# Designing a minibinder for a bacterial transposase

The target is a transposase from Pseudomonadota, or possibly one domain of it. The site of interest combines β-strands with neighboring loops and helices, and offers both hydrophobic and charged side chains.

Target sequence: MIRIDVIWLATEPMDMRAGTDTALARVVAVFGAAKPHCAYLFANRRANRMKVLVHDGVGIWLAARRLNQGKFHWPGAHRGHEVELHAEQLQALVLGLPWQRVGANGAITLL

The starting design is an 89-residue minibinder: DSLEIDIGPPERGGRESYRRALSFIYEIIMAAAESGRLSPVRIRIRSEDERLARELERLFQRMAELAERGRVEEARRFYREEILRVLSQ

In silico complex, binder last:
């Protein structure tokens, strides 16, 4: 049901104690704006916690996820400050799975 | 593995933004269940309406338990019939 047109990932860590207001300020600092129908992803340095800020066209909300074991597959800064994801990649990322090849060349690989 | 999901108060959009946030989380849970990778989940919802938050937490946890047991279609029906009904009030 929810439409998300663009999914952005910030490669630099964010403090996971951040609430919605703080996360929104970080989105503006990194991406310039929180645009409608866009999702913005952040993780802590350990990559065992992540947050997603979503502008869904009617409002802005924040969701957080923690892994008890393992890490989210967060790209390093060598990939630049920001990385764009497809929806299937986001699903794999939040499950703690390798995601970068998901949807590449029309093929989807889930481990 | 367990997953903790913390949905904070929407900046605006009110109850409609809550519905959209829960729909997003619902899709993630169902995708995990269908792939056989759903771990036990703990949902936290923060709201000025604490009664609504507690009720939604309980309902979402019940849905997740169905999904964890592989009862995916029952979890989908529970979401539509119970959770969405609460959100429409």
């Amino acid at each position: 049901m929810i439409r998300i047109d663009v999914i952005w990932l910030a490669t630099e860590p964010m403090d996971m104690r951040a609430g919605t207001d703080t996360a929104l300020a970080r989105v503006v600092a990194v991406f310039g704006a929180a645009k409608p129908h866009c999702a913005y992803l952040f993780a802590n340095r350990r990559a065992n916690r992540m947050k997603v800020l979503v502008h869904d066209g009617v409002g802005i909300w924040l969701a957080a996820r923690r892994l008890n074991q393992g890490k989210f597959h967060w790209p390093g800064a060598h990939r630049g400050h920001e990385v764009e994801l497809h929806a299937e990649q986001l699903q794999a990322l939040v499950l703690g799975l390798p995601w970068q090849r998901v949807g590449a060349n029309g093929a989807i690989t889930l481990l | 593995d367990s997953l903790e999901i913390d949905i904070g108060p929407p900046e605006r959009g009110g109850r409609e933004s809550y519905r959209r946030a829960l729909s997003f989380i619902y899709e993630i849970i169902m995708a995990a269940a269908e792939s056989g990778r759903l771990s036990p989940v703990r949902i936290r919802i923060r709201s000025e309406d604490e009664r609504l938050a507690r009720e939604l937490e309980r309902l979402f946890q019940r849905m997740a338990e169905l999904a964890e047991r592989g009862r995916v279609e029952e979890a989908r029906r529970f979401y539509r019939e119970e959770i969405l009904r609460v959100l429409s009030q």

Each variant carries substitutions in the binder and is compared with the running best, from which it is made. All structures and effects on binding are computed, and none has been checked by experiment.

## The binder's first strand and first helix

What does p.Leu3Lys do in the first strand? The starting design has no reliable placement on the target, so Leu3 has no contacts to assign.

Prediction: The variant ranks lower, and the starting design remains the running best. Its placement is also uncertain, so contacts cannot explain the drop.

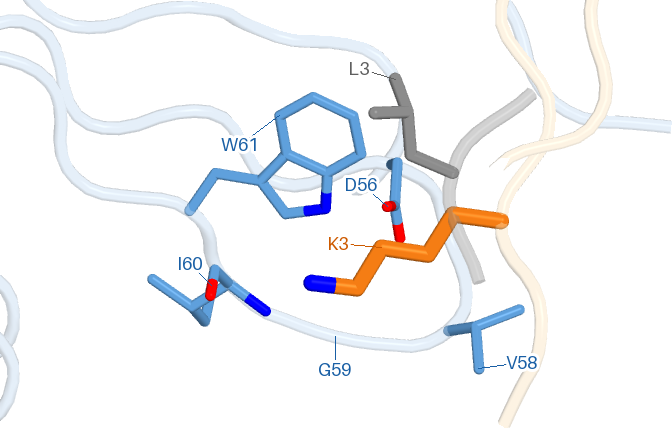
The p.Leu3Lys substitution near target Asp56, Val58 and Trp61, with the old binder laid onto the new pose, the old side chain in gray, the new one in orange and target residues in blue. In every panel, a dashed line is a polar contact in that particular model; the text goes by what most predictions agree on, which may be fewer bonds.

What about p.Ala21Pro in the first helix, where Ala21 likewise has no defined partner?

Prediction: This variant ranks far higher and becomes the running best. The binder now has a defined position, with Pro21 resting against target Trp61. Proline often disrupts helices, but its ring pairs well with aromatic faces. That contact, or a local change in helix shape, may settle the interface.

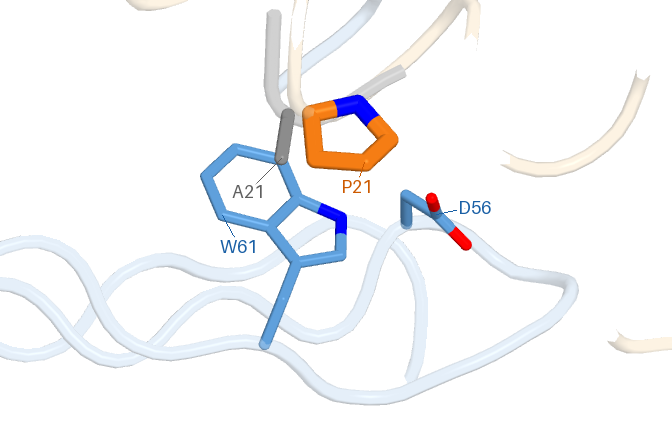
The p.Ala21Pro substitution with target Asp56 and Trp61.

## Along the paired strands

How does p.Ser2Tyr/p.Leu3Glu fare? In the running best, binder Ser2 hydrogen-bonds backbone to backbone with target Arg66, and binder Leu3 lies against target Arg65.

Prediction: It ranks far lower, and the binder can no longer be placed reliably. Glutamate beside arginine looks attractive, but leucine may better suit the hydrocarbon stretch of that side chain. The bulky tyrosine could equally be responsible.

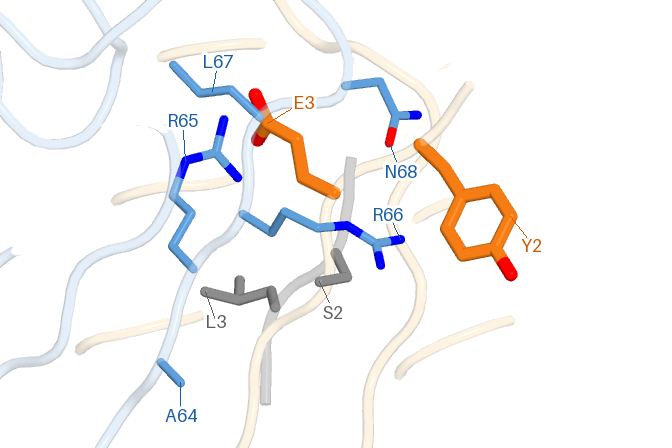
The p.Ser2Tyr/p.Leu3Glu variant laid onto the earlier pose, beside target Ala64 through Asn68.

Can the strand take p.Glu4Trp? Binder Glu4 pairs through its backbone with the backbone of target Ala64.

Prediction: The variant ranks far lower, with no clear binding position. Tryptophan could make the same backbone bond, so the side chain probably matters, perhaps through its bulk or the loss of negative charge near the target's arginines.

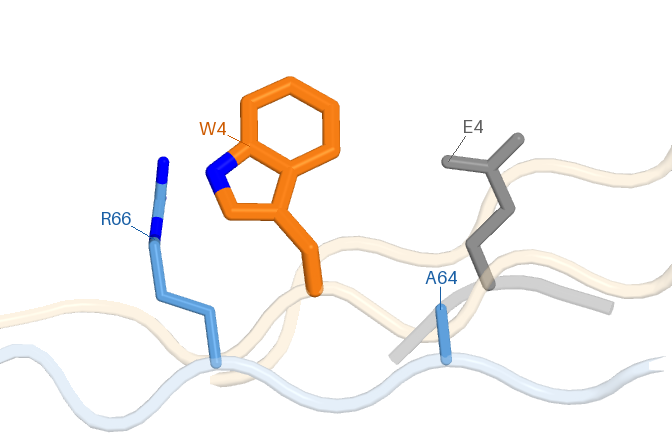
The p.Glu4Trp substitution overlaid on the earlier pose, with target Ala64 and Arg66.

What happens at the strand's tip with p.Asp1Trp? Binder Asp1 forms a salt bridge with target Arg65, touches target Leu67 and hydrogen-bonds with target Asn68.

Prediction: With tryptophan here, the design ranks far lower and its placement becomes uncertain. A large aromatic ring cannot replace the salt bridge, which plausibly helps fasten the end of the strand.

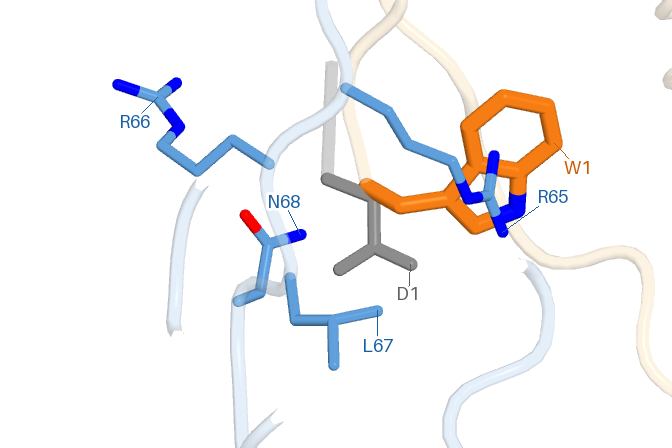
The p.Asp1Trp substitution with target Arg65, Arg66, Leu67 and Asn68.

And p.Asp1Ser/p.Ser35Asp? This puts a small polar residue in place of the same salt-bridging aspartate and changes Ser35, a first-helix residue with no persistent target contact.

Prediction: The pair ranks far lower and has no dependable placement. Both replacements of Asp1 remove its charge, suggesting that an acid matters at that spot, although Asp35 may contribute to this drop.

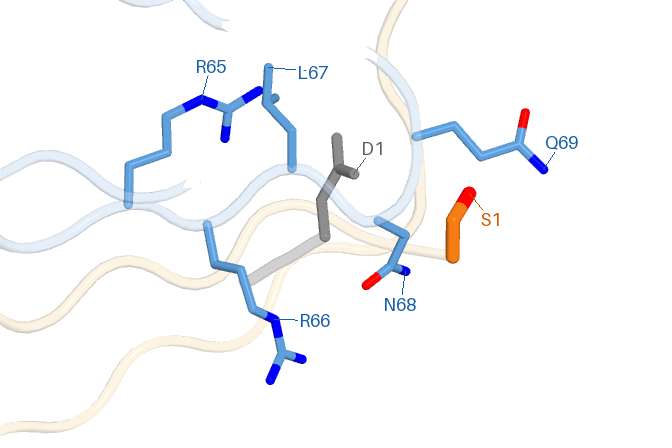
The p.Asp1Ser substitution overlaid on the earlier pose, near target Arg65 through Gln69.

Where does p.Leu3Tyr/p.Asp6Leu land? Binder Leu3 contacts target Arg65, while binder Asp6 hydrogen-bonds to target Thr20 and pairs with the backbone of target Leu62.

Prediction: It ranks far lower, leaving the complex poorly defined. Leucine's side chain cannot hydrogen-bond to threonine, and tyrosine may fit badly at position 3, but these effects cannot be separated.

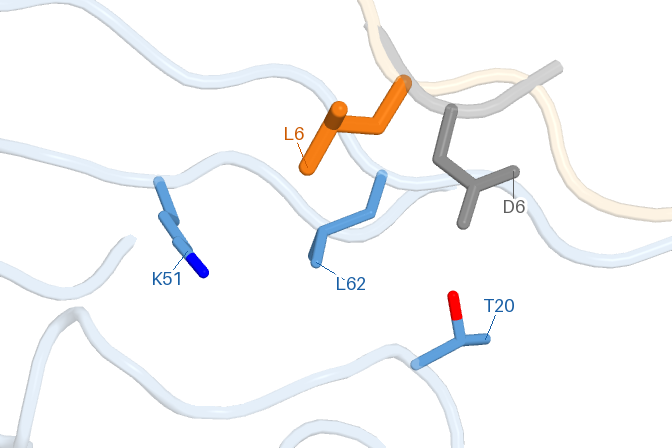
The p.Asp6Leu substitution with target Thr20, Lys51 and Leu62.

What does a charge reversal, p.Glu4Arg, do to the residue that pairs with target Ala64?

Prediction: Arginine ranks far lower, again without a settled position. Repulsion from target Arg66 is possible. Since neutral tryptophan also fares badly, loss of the acid or added size is the more general inference.

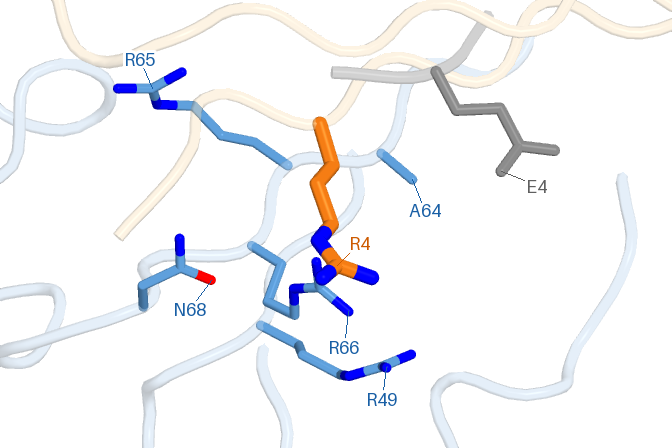
The p.Glu4Arg substitution laid onto the earlier pose, with target Arg49, Ala64, Arg65 and Arg66.

How about p.Ser2Ala/p.Glu27Lys? Binder Ser2 pairs with the backbone of target Arg66. In the binder's helix, Glu27 lies against target Met1 and hydrogen-bonds to its backbone.

Prediction: Together they rank far lower, and the binding position is unclear. Lysine cannot accept a hydrogen bond as glutamate does and may be repelled by the target's amino terminus. However, both variants that replace Ser2 fall sharply, so that loss may matter too.

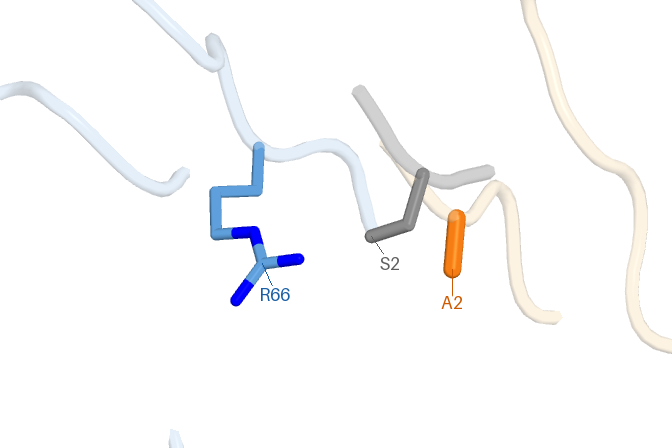
The p.Ser2Ala substitution beside target Arg66.

## The face of the helix

Does p.Ser23Asn make a difference? Binder Ser23 only grazes target Ile2.

Prediction: The variant ranks far lower. Asn23 brushes target Met1 and Ile2, a change too small to explain the result. Asparagine's modest fit to helices is one possible factor.

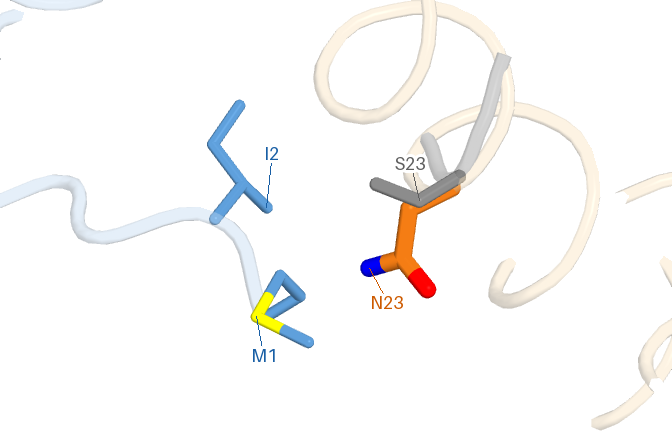
The p.Ser23Asn substitution with target Met1 and Ile2.

What if p.Pro21Val replaces the proline that rests against target Trp61?

Prediction: Valine ranks far lower, and the defined placement disappears. Neither alanine nor valine reproduces proline's effect, which points to its ring or backbone geometry more than to hydrophobicity alone.

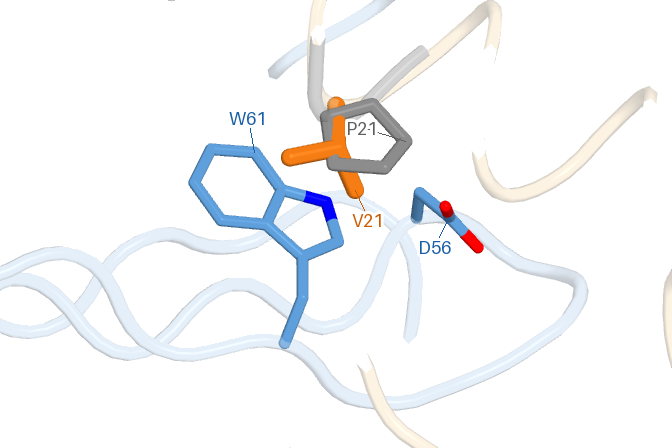
The p.Pro21Val substitution with target Asp56 and Trp61.

How does p.Arg20Lys compare? Binder Arg20 lies against target Ile2 and Asp56.

Prediction: Despite keeping the charge, it ranks far lower. Lys20 retains both partners and adds a hydrogen bond to the backbone of target Asp56, so the contacts do not account for the fall. Arginine's broad, flat tip may suit the space better.

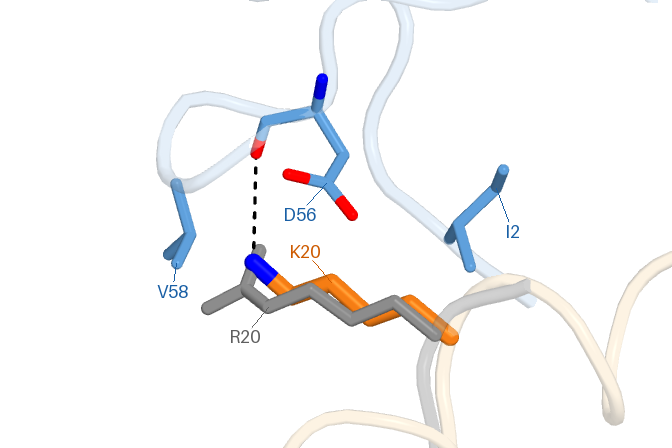
The p.Arg20Lys substitution with target Ile2, Asp56 and Val58.

## The strands and the adjoining loop

What follows from p.Asp6Glu/p.Arg42Ala? Binder Asp6 hydrogen-bonds to target Thr20 and pairs with target Leu62. Arg42, in the binder's second strand, sits near target Arg66, which is also positive.

Prediction: The variant ranks higher, and both substitutions join Pro21 in the running best. Glu6 keeps the aspartate's bonds, while Ala42 makes no lasting target contact. New backbone hydrogen bonds link binder Gly8 to target Ile60 and binder Glu11 to target Val58. Relief of charge repulsion, the longer acid's reach, or both may let the pairing extend.

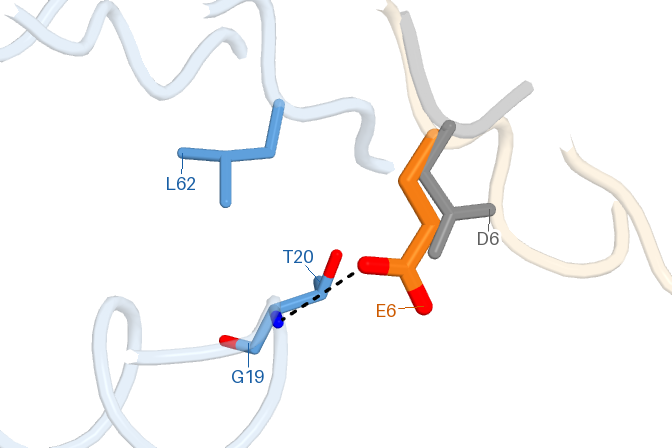
The p.Asp6Glu substitution with target Gly19, Thr20 and Leu62.

What does p.Pro10Arg do in the loop after the first strand? Binder Pro10 makes only glancing contact with target Val58.

Prediction: Arginine ranks higher and is carried into the running best. It forms a salt bridge with target Asp56 and lies along target Val58 and Gly59. The likely benefit is a side chain long enough to cover this target loop and reach its acid.

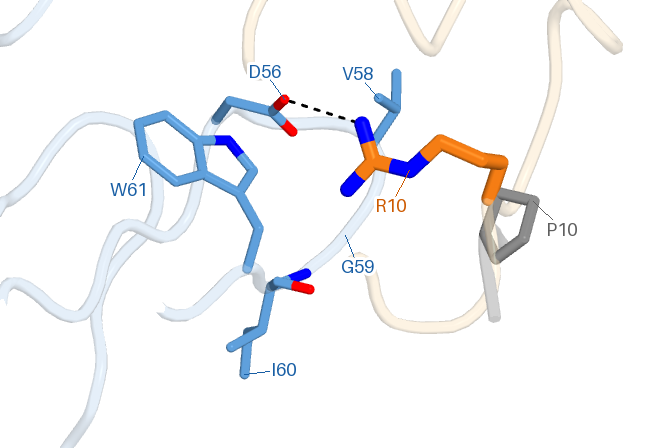
The p.Pro10Arg substitution with target Asp56, Val58 and Gly59.

## The far end of the helix, and the loop

What comes of p.Ala31Leu/p.Ala32Leu? Binder Ala31 sits against target Leu95, which binder Ala32 just reaches.

Prediction: The variant ranks about level, so the running best stays. Both leucines contact target Leu95, and Leu31 also meets target Gln91 and Leu111. The extra contact brings no evident gain in predicted binding.

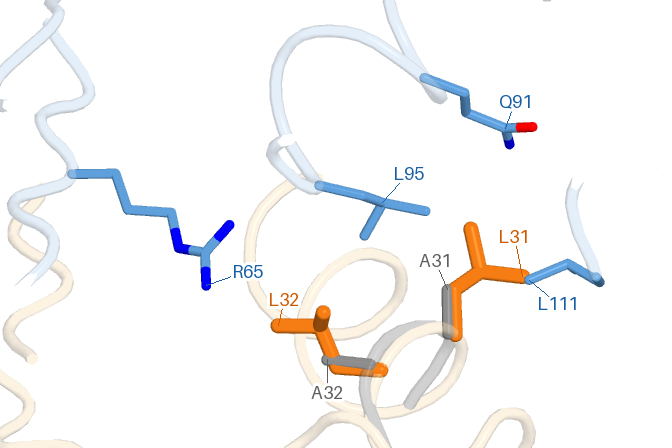
The p.Ala31Leu/p.Ala32Leu substitutions with target Gln91, Leu95 and Leu111.

And p.Ala31Leu alone, enlarging just the alanine that sits against target Leu95?

Prediction: Its rank is essentially unchanged, and it is not kept. Leu31 again reaches target Gln91, Leu95 and Leu111. This suggests a tolerant patch, and argues against Leu32 having masked a benefit.

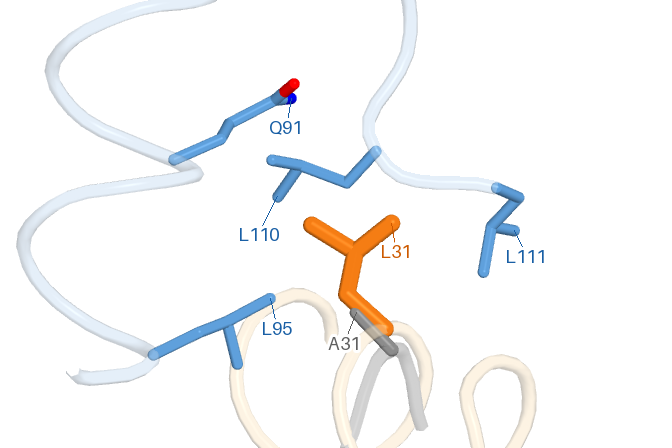
The p.Ala31Leu substitution with target Gln91, Leu95, Leu110 and Leu111.

How does p.Arg10Trp fare in the loop? Binder Arg10 makes a salt bridge with target Asp56 and contacts target Val58 and Gly59.

Prediction: Tryptophan ranks lower, so arginine stays. Trp10 spreads across target Val58, Gly59, Ile60 and Trp61 but gives up the salt bridge. Binder Glu11 loses its backbone bond and packing with target Val58, and binder Phe24 loses contact with target Val52, although binder Asp1 gains a backbone hydrogen bond to target Asn68. Charge pairing and loop fit appear to count for more here than aromatic surface.

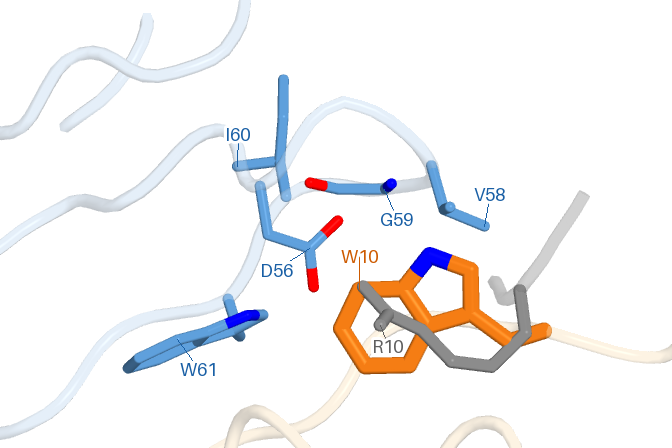
The p.Arg10Trp substitution with target Asp56 and Val58 through Trp61.

## The whole interface

The best design overall is p.Asp6Glu/p.Pro10Arg/p.Ala21Pro/p.Arg42Ala. It ranks far higher than the start, and its interface is predicted with confidence.

Final sequence: DSLEIEIGPRERGGRESYRRPLSFIYEIIMAAAESGRLSPVAIRIRSEDERLARELERLFQRMAELAERGRVEEARRFYREEILRVLSQ

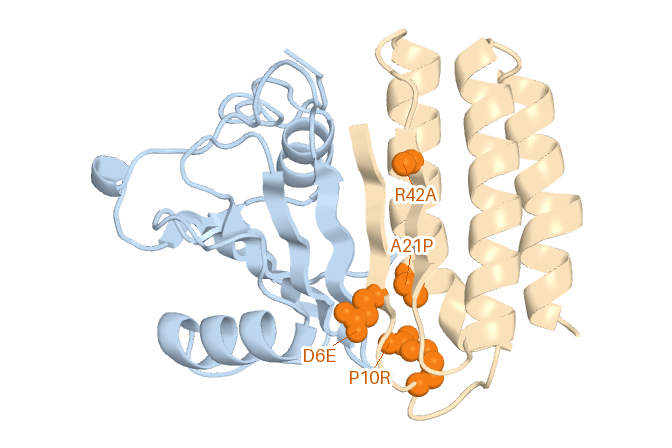
The final complex, with the target in pale blue, the binder in pale orange and side chains that differ from the start as orange spheres.

## What this target wants from a binder

The predictions favor a strand and loop that pair with the target's backbone from Arg66 to Val58, through binder Ser2, Glu4, Glu6, Gly8 and Glu11. Side chains matter along this edge too. The preferred pattern has acids at binder positions 1 and 4 near the target's arginines, Leu3 against target Arg65, and a hydrogen-bonding acid at position 6 for target Thr20. The evidence for positions 2 and 6, like that for removing the positive charge at 42, comes only from combined substitutions.

In the binder's loop, arginine at 10 is favored for reaching target Asp56. In the helix, Pro21 against target Trp61 gives the largest gain. Arg20 and Ser23 are preferred even over similar residues, and Glu27 appears suited to target Met1. Binder Ile5 and Phe24 cover target Trp61 and Ala63, and binder Ile28 meets target Arg65 and Val94, though no variant tests these positions.

The predictions argue against stripping acids from the first strand, adding bulky aromatics or positive charges to it, replacing Pro21, or trading the loop's salt bridge for tryptophan. Near target Leu95, larger hydrophobic side chains at binder positions 31 and 32 are tolerated, but alanine is enough.